User: The target is an antitoxin SocA-like Panacea domain-containing protein from Bacillota.

Target sequence: MTASALEVAKWFIKNDLDNPRNKYDGNMKIQKLLYFAQLIHLALYGDVLFDDPILAYENGSVVEHVRQRYKNDNSEFVAEAKNANIVLTDEEQNTLILTAEIFGKLSASELSDLNHLHRGWREALERSKRNGFHYRENGVISMTSVKNHDLEKVKQMLKAHQSTKQINDNCEVINGTTFYYDPRELTITDEIISILESFRGTESAYSISLDENREIVIY

Starting nanobody, numbered sequentially: EVQLVESGGGLVQAGDSLRLSCTASGRTSSILNMAWFRQAPGKEREFVSVISKILGITDYADSVRGRFSISADSAKNTVYLQMNSLKPEDTAVYYCAVSNRFDFGRARRENYINHWGQGTQVTVSS

Backbone model:
């Protein structure tokens, strides 16, 4: 079952990705995150994340009913998002986590600049402008155009993110607890994972290493 | 549910080449990494190679680097392992494996594998 753009927006709000949270800037950022989440999902899984149309506006991509909800019912919408039990498939969750990791720290302006590089957006914007008037309903971004012209850019961003993530990946997360280690000195085996799964501590994070007897030390 | 079927194993002489294939079927859209592991008699199963299905990034165990080459046909959900300059030490049951996690480096570890094939025997005689 395909998620709705509204549910995805609630996930972003629940994770405080609509920063700064105000009717204009937060809305702009949510709209751009929706666009990039859709493209990441297409790149990884070949399917759309949501069926809601994405329109081309001057400042980038917009899902109109989400924009209106955030603008007109901001406090209620934010409260709904904070209290929501958002159920996602594994694929949807992967998409949203990656969206947050890659794009979540960028400003709405930076996201808009990236969106403006995309051909699908530009073609849709051009379709929306006729005889000096702007008919926004005619500016639906074609997912076929995105697949043909813009997904390679997104795949390059995913590849770069994967490389950065691999270099910094020196921990295991077990039962909500983080265990840091030096990968040059310790190779994580199934036996080590079993030991960590049985560990009961009071801190959110620990370090692990091997002693001279090749036994795990948790510190 | 994902099913993995390996093929291409067999008996070969040291120095020969062999090509393994593995086709995934079922709920394959969630697969992000495809890998090969192997288990020699009396030994623990060990990582051989991994490829990112969509991104094409590859990695190899040091013992096979330069001799083995992994590739994938994403349209067919098939991963291949080209094994050149085979040694008696390469004798093992070779397992196809898949991971649904984006974290490519973690797909080298058994605990991050979501589904396993039944394995195909490779025997390299001296």
């Amino acid at each position: 079952m395909t998620a709705s753009a509204l549910e995805v927006a609630k996930w972003f709000i629940k994770n405080d990705l609509d920063n700064p949270r105000n009717k204009y800037d937060g809305n702009m950022k949510i709209q751009k995150l929706l666009y990039f989440a859709q493209l990441i999902h297409l790149a990884l899984y070949g399917d759309v994340l949501f069926d809601d149309p994405i329109l081309a506006y001057e400042n980038g991509s917009v899902v109109e009913h989400v924009r209106q909800r955030y603008k007109n019912d901001n406090s209620e919408f934010v409260a709904e998002a904070k209290n929501a039990n958002i159920v996602l498939t594994d694929e949807e969750q992967n998409t949203l986590i990656l969206t947050a990791e890659i794009f979540g720290k960028l400003s709405a302006s930076e996201l808009s600049d990236l969106n403006h590089l995309h051909r699908g957006w530009r073609e849709a914007l051009e379709r929306s402008k006729r005889n000096g008037f702007h008919y926004r309903e005619n500016g639906v971004i074609s997912m076929t155009s995105v697949k043909n012209h813009d997904l390679e850019k997104v795949k390059q961003m995913l590849k770069a993110h994967q490389s950065t993530k691999q270099i910094n990946d020196n921990c295991e997360v077990i039962n909500g607890t983080t265990f840091y280690y030096d990968p040059r000195e310790l190779t994580i085996t199934d036996e080590i994972i079993s030991i960590l799964e049985s560990f009961r501590g009071t801190e959110s994070a620990y370090s692990i290493s091997l002693d001279e007897n090749r036994e795990i030390v948790i510190y | 549910e994902v099913q993995l079927v390996e093929s291409g194993g067999g008996l070969v002489q040291a120095g020969d080449s062999l090509r393994l294939s593995c086709t995934a079927s079922g709920r394959t859209s969630s697969i992000l990494n495809m890998a090969w592991f192997r288990q020699a008699p009396g030994k623990e199963r060990e990582f051989v190679s991994v490829i990112s299905k969509i991104l094409g990034i590859t990695d190899y165990a040091d013992s096979v680097r330069g001799r083995f080459s992994i590739s994938a046909d994403s349209a067919k959900n098939t991963v291949y392992l080209q094994m050149n300059s085979l040694k008696p030490e390469d004798t093992a049951v070779y397992y196809c494996a898949v991971s649904n996690r984006f974290d490519f480096g973690r797909a080298r570890r058994e605990n991050y594998i979501n589904h396993w094939g039944q394995g195909t025997q490779v025997t390299v005689s001296s």

Expert: All structures and binding effects here are computed, and none is an experimental measurement.

User: With methionine in place of Phe102 and leucine in place of Phe104, both in CDR3, is the nanobody a stronger binder than the starting template?

Expert: No, it is predicted to be far weaker, and the template stays. Phe102 lies against the target's Leu98, Leu158 and Gln162, Phe104 also rests on Gln162, and both hydrogen-bond to it through their backbones. The variant has no reliable pose. Losing aromatic bulk may matter, but the two mutations cannot be separated.

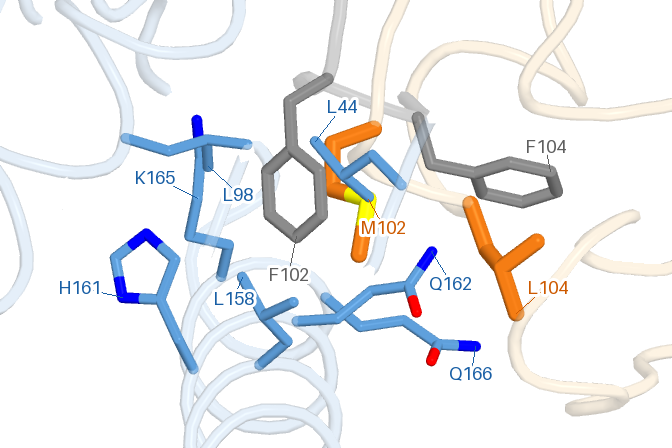
Methionine at 102 and leucine at 104 near target Leu98, Leu158 and Gln162, with old side chains gray, new ones orange and target residues blue. In every panel, a dashed line is a polar contact in that particular model; the text counts only contacts that most of the models share.

User: Does arginine in place of Glu110, in CDR3, disrupt association?

Expert: No, predicted association is promoted, and this becomes the template. The glutamate has no lasting contact, whereas arginine forms salt bridges with the target's Asp190 and Glu197 and a hydrogen bond to Ser194. Reversing the charge probably suits this acidic patch. Nearby, the binder's Arg109 gains packing on target Glu172 and Ile193, though Phe104 loses its packing on Gln162.

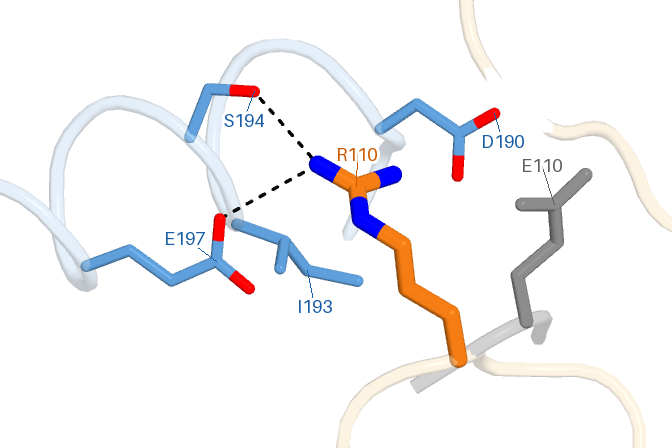
Arginine replacing Glu110, with target Asp190, Ser194 and Glu197.

User: Does isoleucine in place of Leu55, in CDR2, help or hurt?

Expert: It hurts badly in the prediction, so leucine stays. Leu55 sits against the target's Lys155 and Leu158, while the variant cannot be placed with confidence. The two side chains are equally large, which suggests that shape matters here: isoleucine branches closer to the backbone.

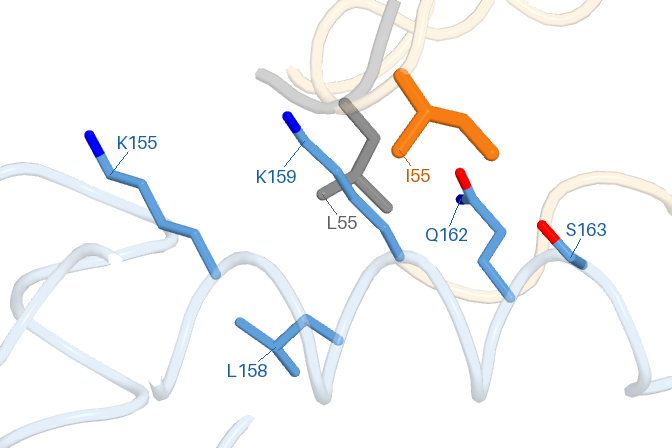
Isoleucine replacing Leu55, with target Lys155, Leu158 and Lys159.

User: Is the variant with phenylalanine in place of Arg106, in CDR3, a stronger binder?

Expert: No, it is predicted to be about equivalent, and the template is unchanged. Arg106 makes a salt bridge with the target's Asp169 and a hydrogen bond to the backbone of Cys171, which phenylalanine only grazes. The binder's Arg109 picks up hydrogen bonds to the backbones of Asn168 and Cys171, perhaps compensating, although it gives up packing on Ile188 and Ile193.

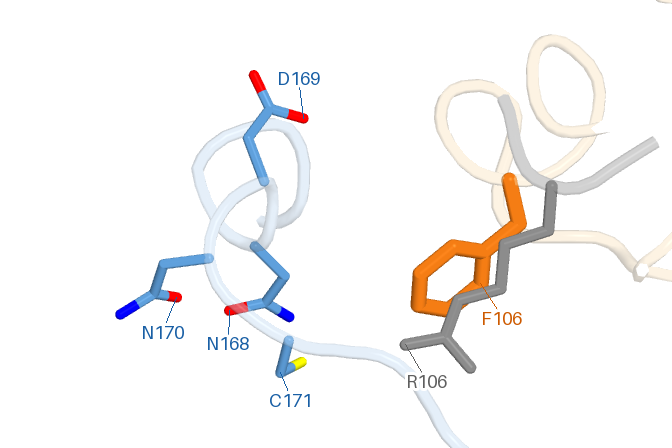
Phenylalanine replacing Arg106, with target Asn168, Asp169 and Cys171.

User: Do leucine in place of Ile54, in CDR2, and isoleucine in place of Asp103, in CDR3, disrupt association?

Expert: Yes, modelled association is severely disrupted, and neither is kept. Ile54 leans on the target's Lys155, and Asp103 forms a salt bridge with Lys165. No dependable pose emerges for the variant. Isoleucine cannot pair with a charge, but the altered shape at 54 could also be responsible.

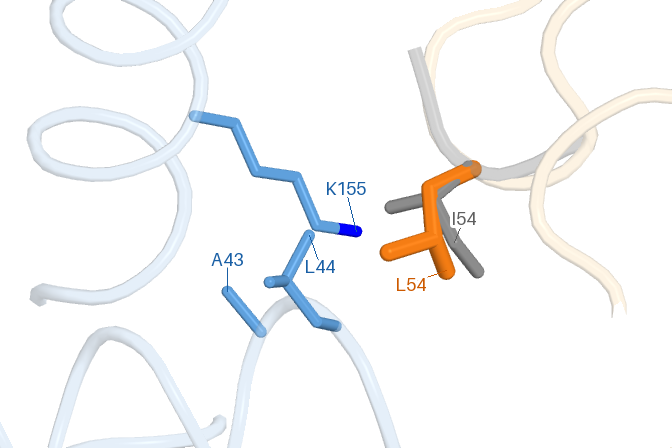
Leucine replacing Ile54, overlaid on the template's pose near target Ala43, Leu44 and Lys155.

User: Do lysine in place of Leu55 and tryptophan in place of Phe104 help or hurt?

Expert: They are predicted to hurt greatly and are dropped. The template has Leu55 on the target's Lys155 and Leu158, and the backbone of Phe104 bonded to Gln162. The variant finds no convincing arrangement. A positive charge beside Lys155 may be unwelcome, as may the bulkier ring, and this step cannot tell which.

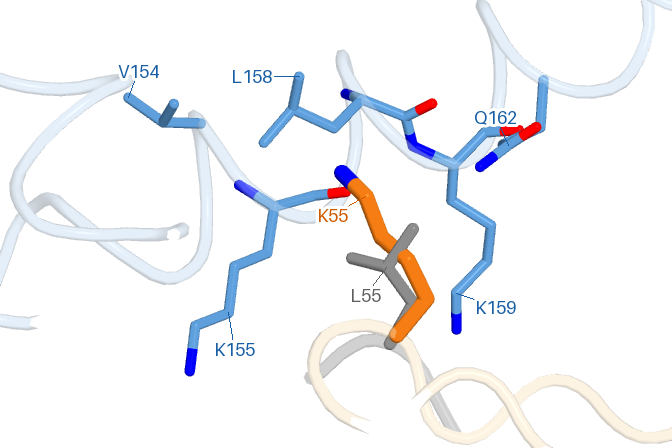
Lysine replacing Leu55, overlaid on the template's pose near target Lys155, Leu158 and Lys159.

User: Is the variant with valine in place of Ile54 a stronger binder?

Expert: Yes, it is predicted to be stronger and becomes the template. Isoleucine packs against the target's Lys155 alone, while valine reaches both Lys155 and Leu44. It keeps the branch near the backbone but is one carbon smaller, which may let the loop settle more snugly.

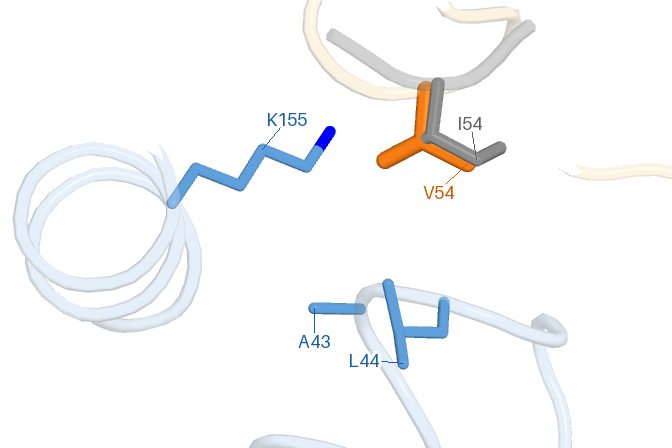
Valine replacing Ile54, with target Ala43, Leu44 and Lys155.

User: Do valine in place of Ser29 and aspartate in place of Ser30, in CDR1, plus tryptophan in place of Tyr112, in CDR3, disrupt association?

Expert: Yes, heavily, according to the prediction, so the template stands. Both serines brush the target's Tyr45, Ser30 also brushes Glu91, and Tyr112 hydrogen-bonds to Glu172. The variant has no trustworthy pose. Aspartate could repel Glu91 and tryptophan lacks the tyrosine's hydroxyl, but neither effect is isolated.

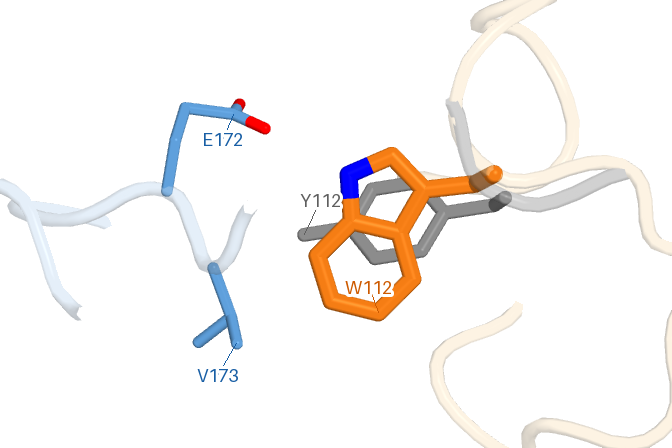
Tryptophan replacing Tyr112, overlaid on the template's pose near target Glu172 and Val173.

User: Do isoleucine in place of Leu55, glutamine in place of Asn100 and serine in place of Arg106 help or hurt?

Expert: They hurt a great deal in the model, and none carries forward. Position 55 keeps the target's Lys155 and Lys159 but trades Leu158 for Gln162. Glutamine at 100, in CDR3, only skims Asn94, as asparagine does. Serine loses the arginine's bonds to Asp169, Glu172 and Cys171. Isoleucine at 55 is a likely contributor, since it also fares poorly alone.

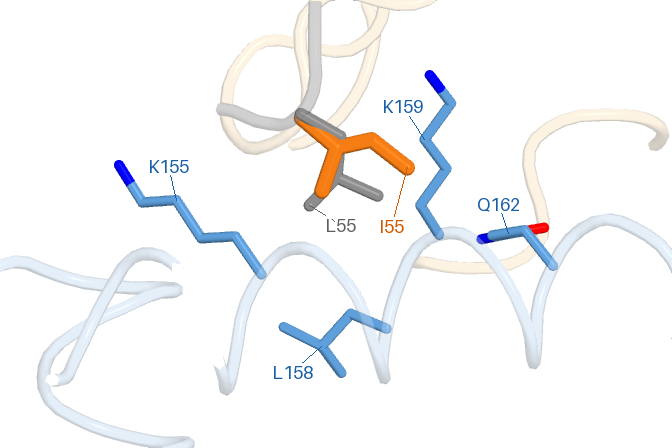
Isoleucine replacing Leu55, with target Lys155, Leu158, Lys159 and Gln162.

User: Is the variant with phenylalanine in place of Leu32, in CDR1, proline in place of Val54 and arginine in place of Phe102 a stronger binder?

Expert: No, it is predicted to be much weaker and is set aside. All three template residues touch the target's Leu44, with Leu32 also on Tyr45, Val54 on Lys155, and Phe102 on Leu98, Leu158 and Gln162. The variant's placement is uncertain. Added bulk, a constrained backbone or a charge among leucines could each upset this hydrophobic cluster.

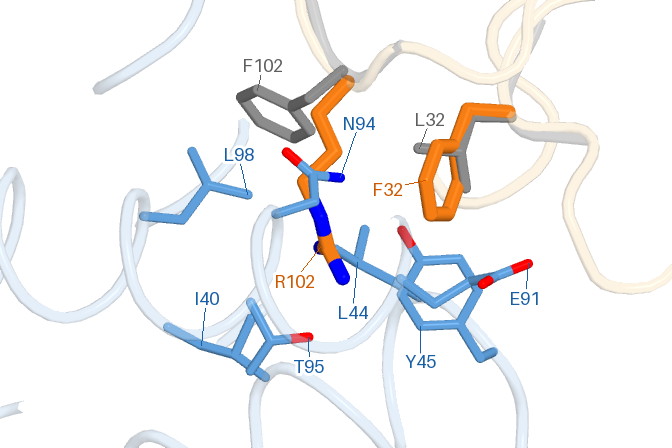
Arginine at 102 and phenylalanine at 32, overlaid on the template's pose near target Leu44, Tyr45 and Leu98.

User: Does asparagine in place of Gly105, in CDR3, disrupt association?

Expert: No, predicted association is essentially unaffected, and the template keeps glycine. Glycine hardly meets the target's Gln166, while asparagine lies against it and hydrogen-bonds to Asp169. The contacts do not explain why this brings no gain.

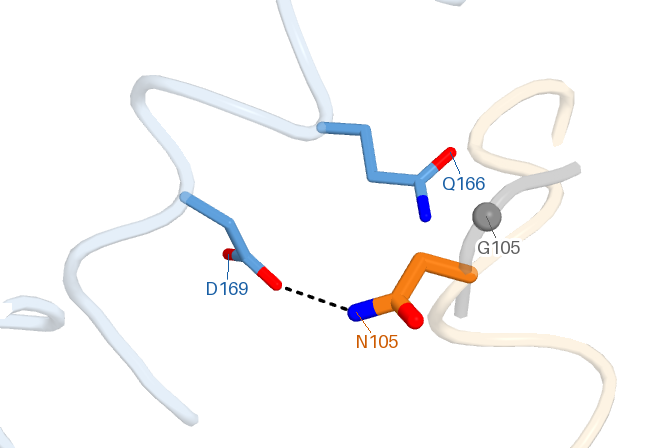
Asparagine replacing Gly105, with target Gln166 and Asp169.

User: Do leucine in place of Asn100, isoleucine in place of Phe104 and asparagine in place of Gly105 help or hurt?

Expert: They help in the prediction, and all three enter the template. Position 100 goes from a glancing contact to a backbone hydrogen bond with the target's Asn94. Isoleucine keeps the backbone bond to Gln162 and adds packing there, while asparagine rests on Gln166 and hydrogen-bonds to it. The binder's Asp103 gains a hydrogen bond to Gln162 as Phe102 loses one. Since asparagine alone is neutral, the gain probably needs one or both of the other mutations.

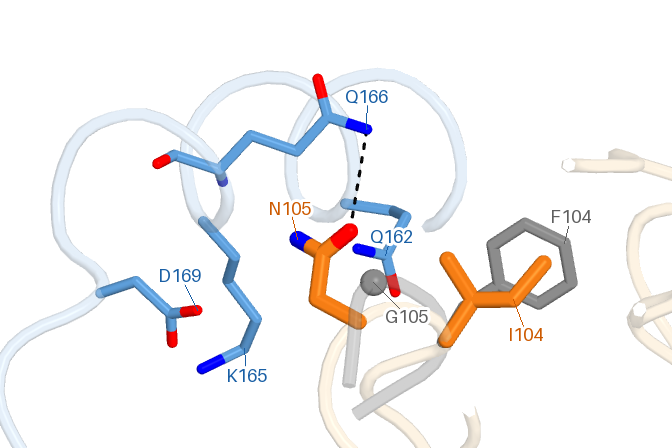
Asparagine at 105 and isoleucine at 104, with target Gln162, Lys165 and Gln166.

User: Is the variant with histidine in place of Asp103, serine in place of Ile104 and isoleucine in place of Arg106 a stronger binder?

Expert: No, it is expected to be far weaker, and the template holds. Histidine stays against the target's Lys165 but loses the hydrogen bond to Gln162. Serine bonds to Gln162 without packing on it, and isoleucine loses the arginine's links to Asp169 and Cys171. The losses may add up, since phenylalanine at 106 gives up those same links at no clear cost.

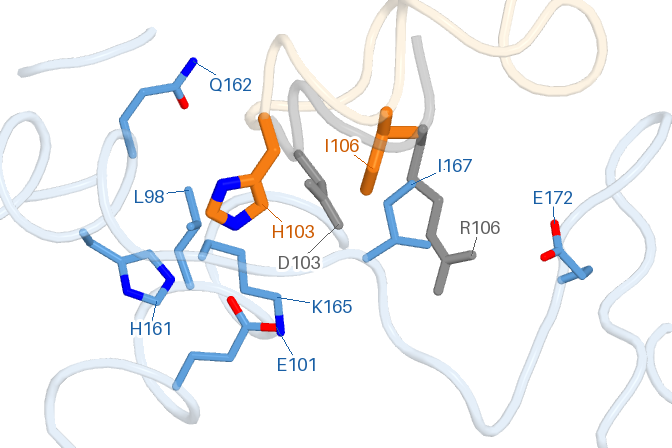
Histidine at 103 and isoleucine at 106, with target Gln162, Lys165 and Glu172.

User: Do tyrosine in place of Ser30 and glycine in place of Asn111, in CDR3, disrupt association?

Expert: No, predicted association is promoted, and both join the template. Tyrosine lies against the target's Glu91, which serine scarcely reaches. Glycine gives up the asparagine's hydrogen bond to Glu172 and packing on Ile193, and only skims Ile188, Thr189 and Asp190. Meanwhile the binder's Arg101 engages Asp190 and Ile193, as Arg110 loses its salt bridge to Asp190 and Arg106 its bridge to Asp169. Glycine may let the loop rearrange, but either mutation could supply the gain.

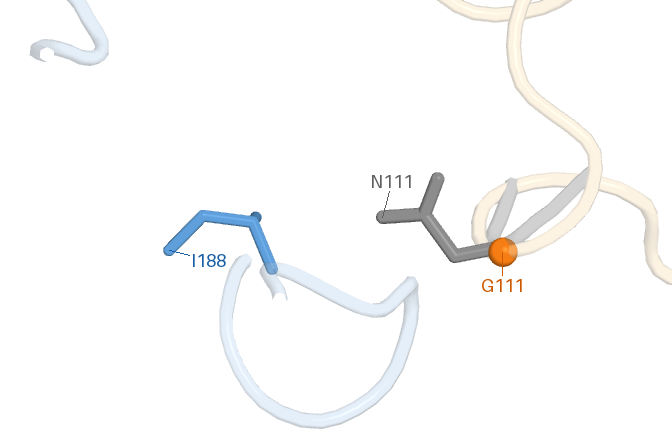
Glycine replacing Asn111 near target Ile188, with the previous binder overlaid on the new pose.

User: Which design comes out best, and what does this target want from a binder?

Expert: The best is that last template, confidently posed and predicted to bind far better than the start. It carries Tyr30, Val54, Leu100, Ile104, Asn105, Arg110 and Gly111.

Final sequence: EVQLVESGGGLVQAGDSLRLSCTASGRTSYILNMAWFRQAPGKEREFVSVISKVLGITDYADSVRGRFSISADSAKNTVYLQMNSLKPEDTAVYYCAVSLRFDINRARRRGYINHWGQGTQVTVSS

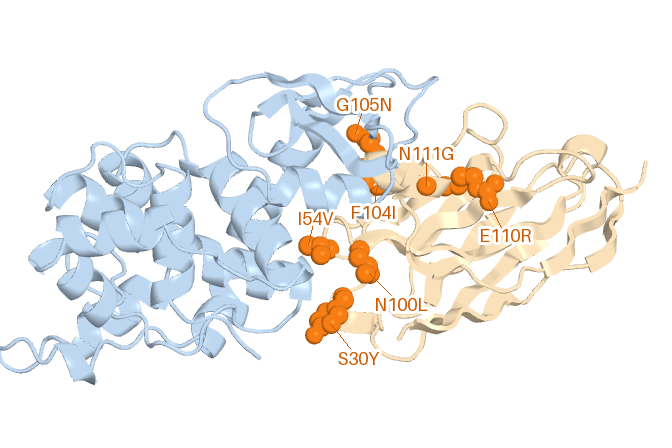
The final complex, with the target pale blue, the binder pale orange and side chains that differ from the start as orange spheres.

The predictions favor hydrophobic side chains of particular shapes against the target's Leu44, Tyr45, Leu98, Lys155 and Leu158: the binder's Leu32, Val54, Leu55 and Phe102. Single mutations support valine over isoleucine at 54 and leucine over isoleucine at 55.

Around the target's Gln162 and Lys165, they favor the hydrogen bonds and packing of Asp103 and Ile104, with polar Asn105 alongside. Tyr30 on target Glu91 and Gly111 in CDR3 are supported only as a pair.

The target's acidic residues suit arginine. In the final pose, the binder's Arg101 pairs with Asp190 and Glu197, Arg109 with Asp169 and Glu172, and Arg106 with Glu172, which Tyr112 also hydrogen-bonds. Arg110 improves the prediction when introduced but has no steady contact in that pose, and Arg106 can give way to phenylalanine in an earlier template.

The predictions argue against glutamate at 110 and isoleucine at 55. On weaker evidence from combined mutations, they also discourage placing charges in the hydrophobic cluster or replacing Phe102, Asp103 or Tyr112.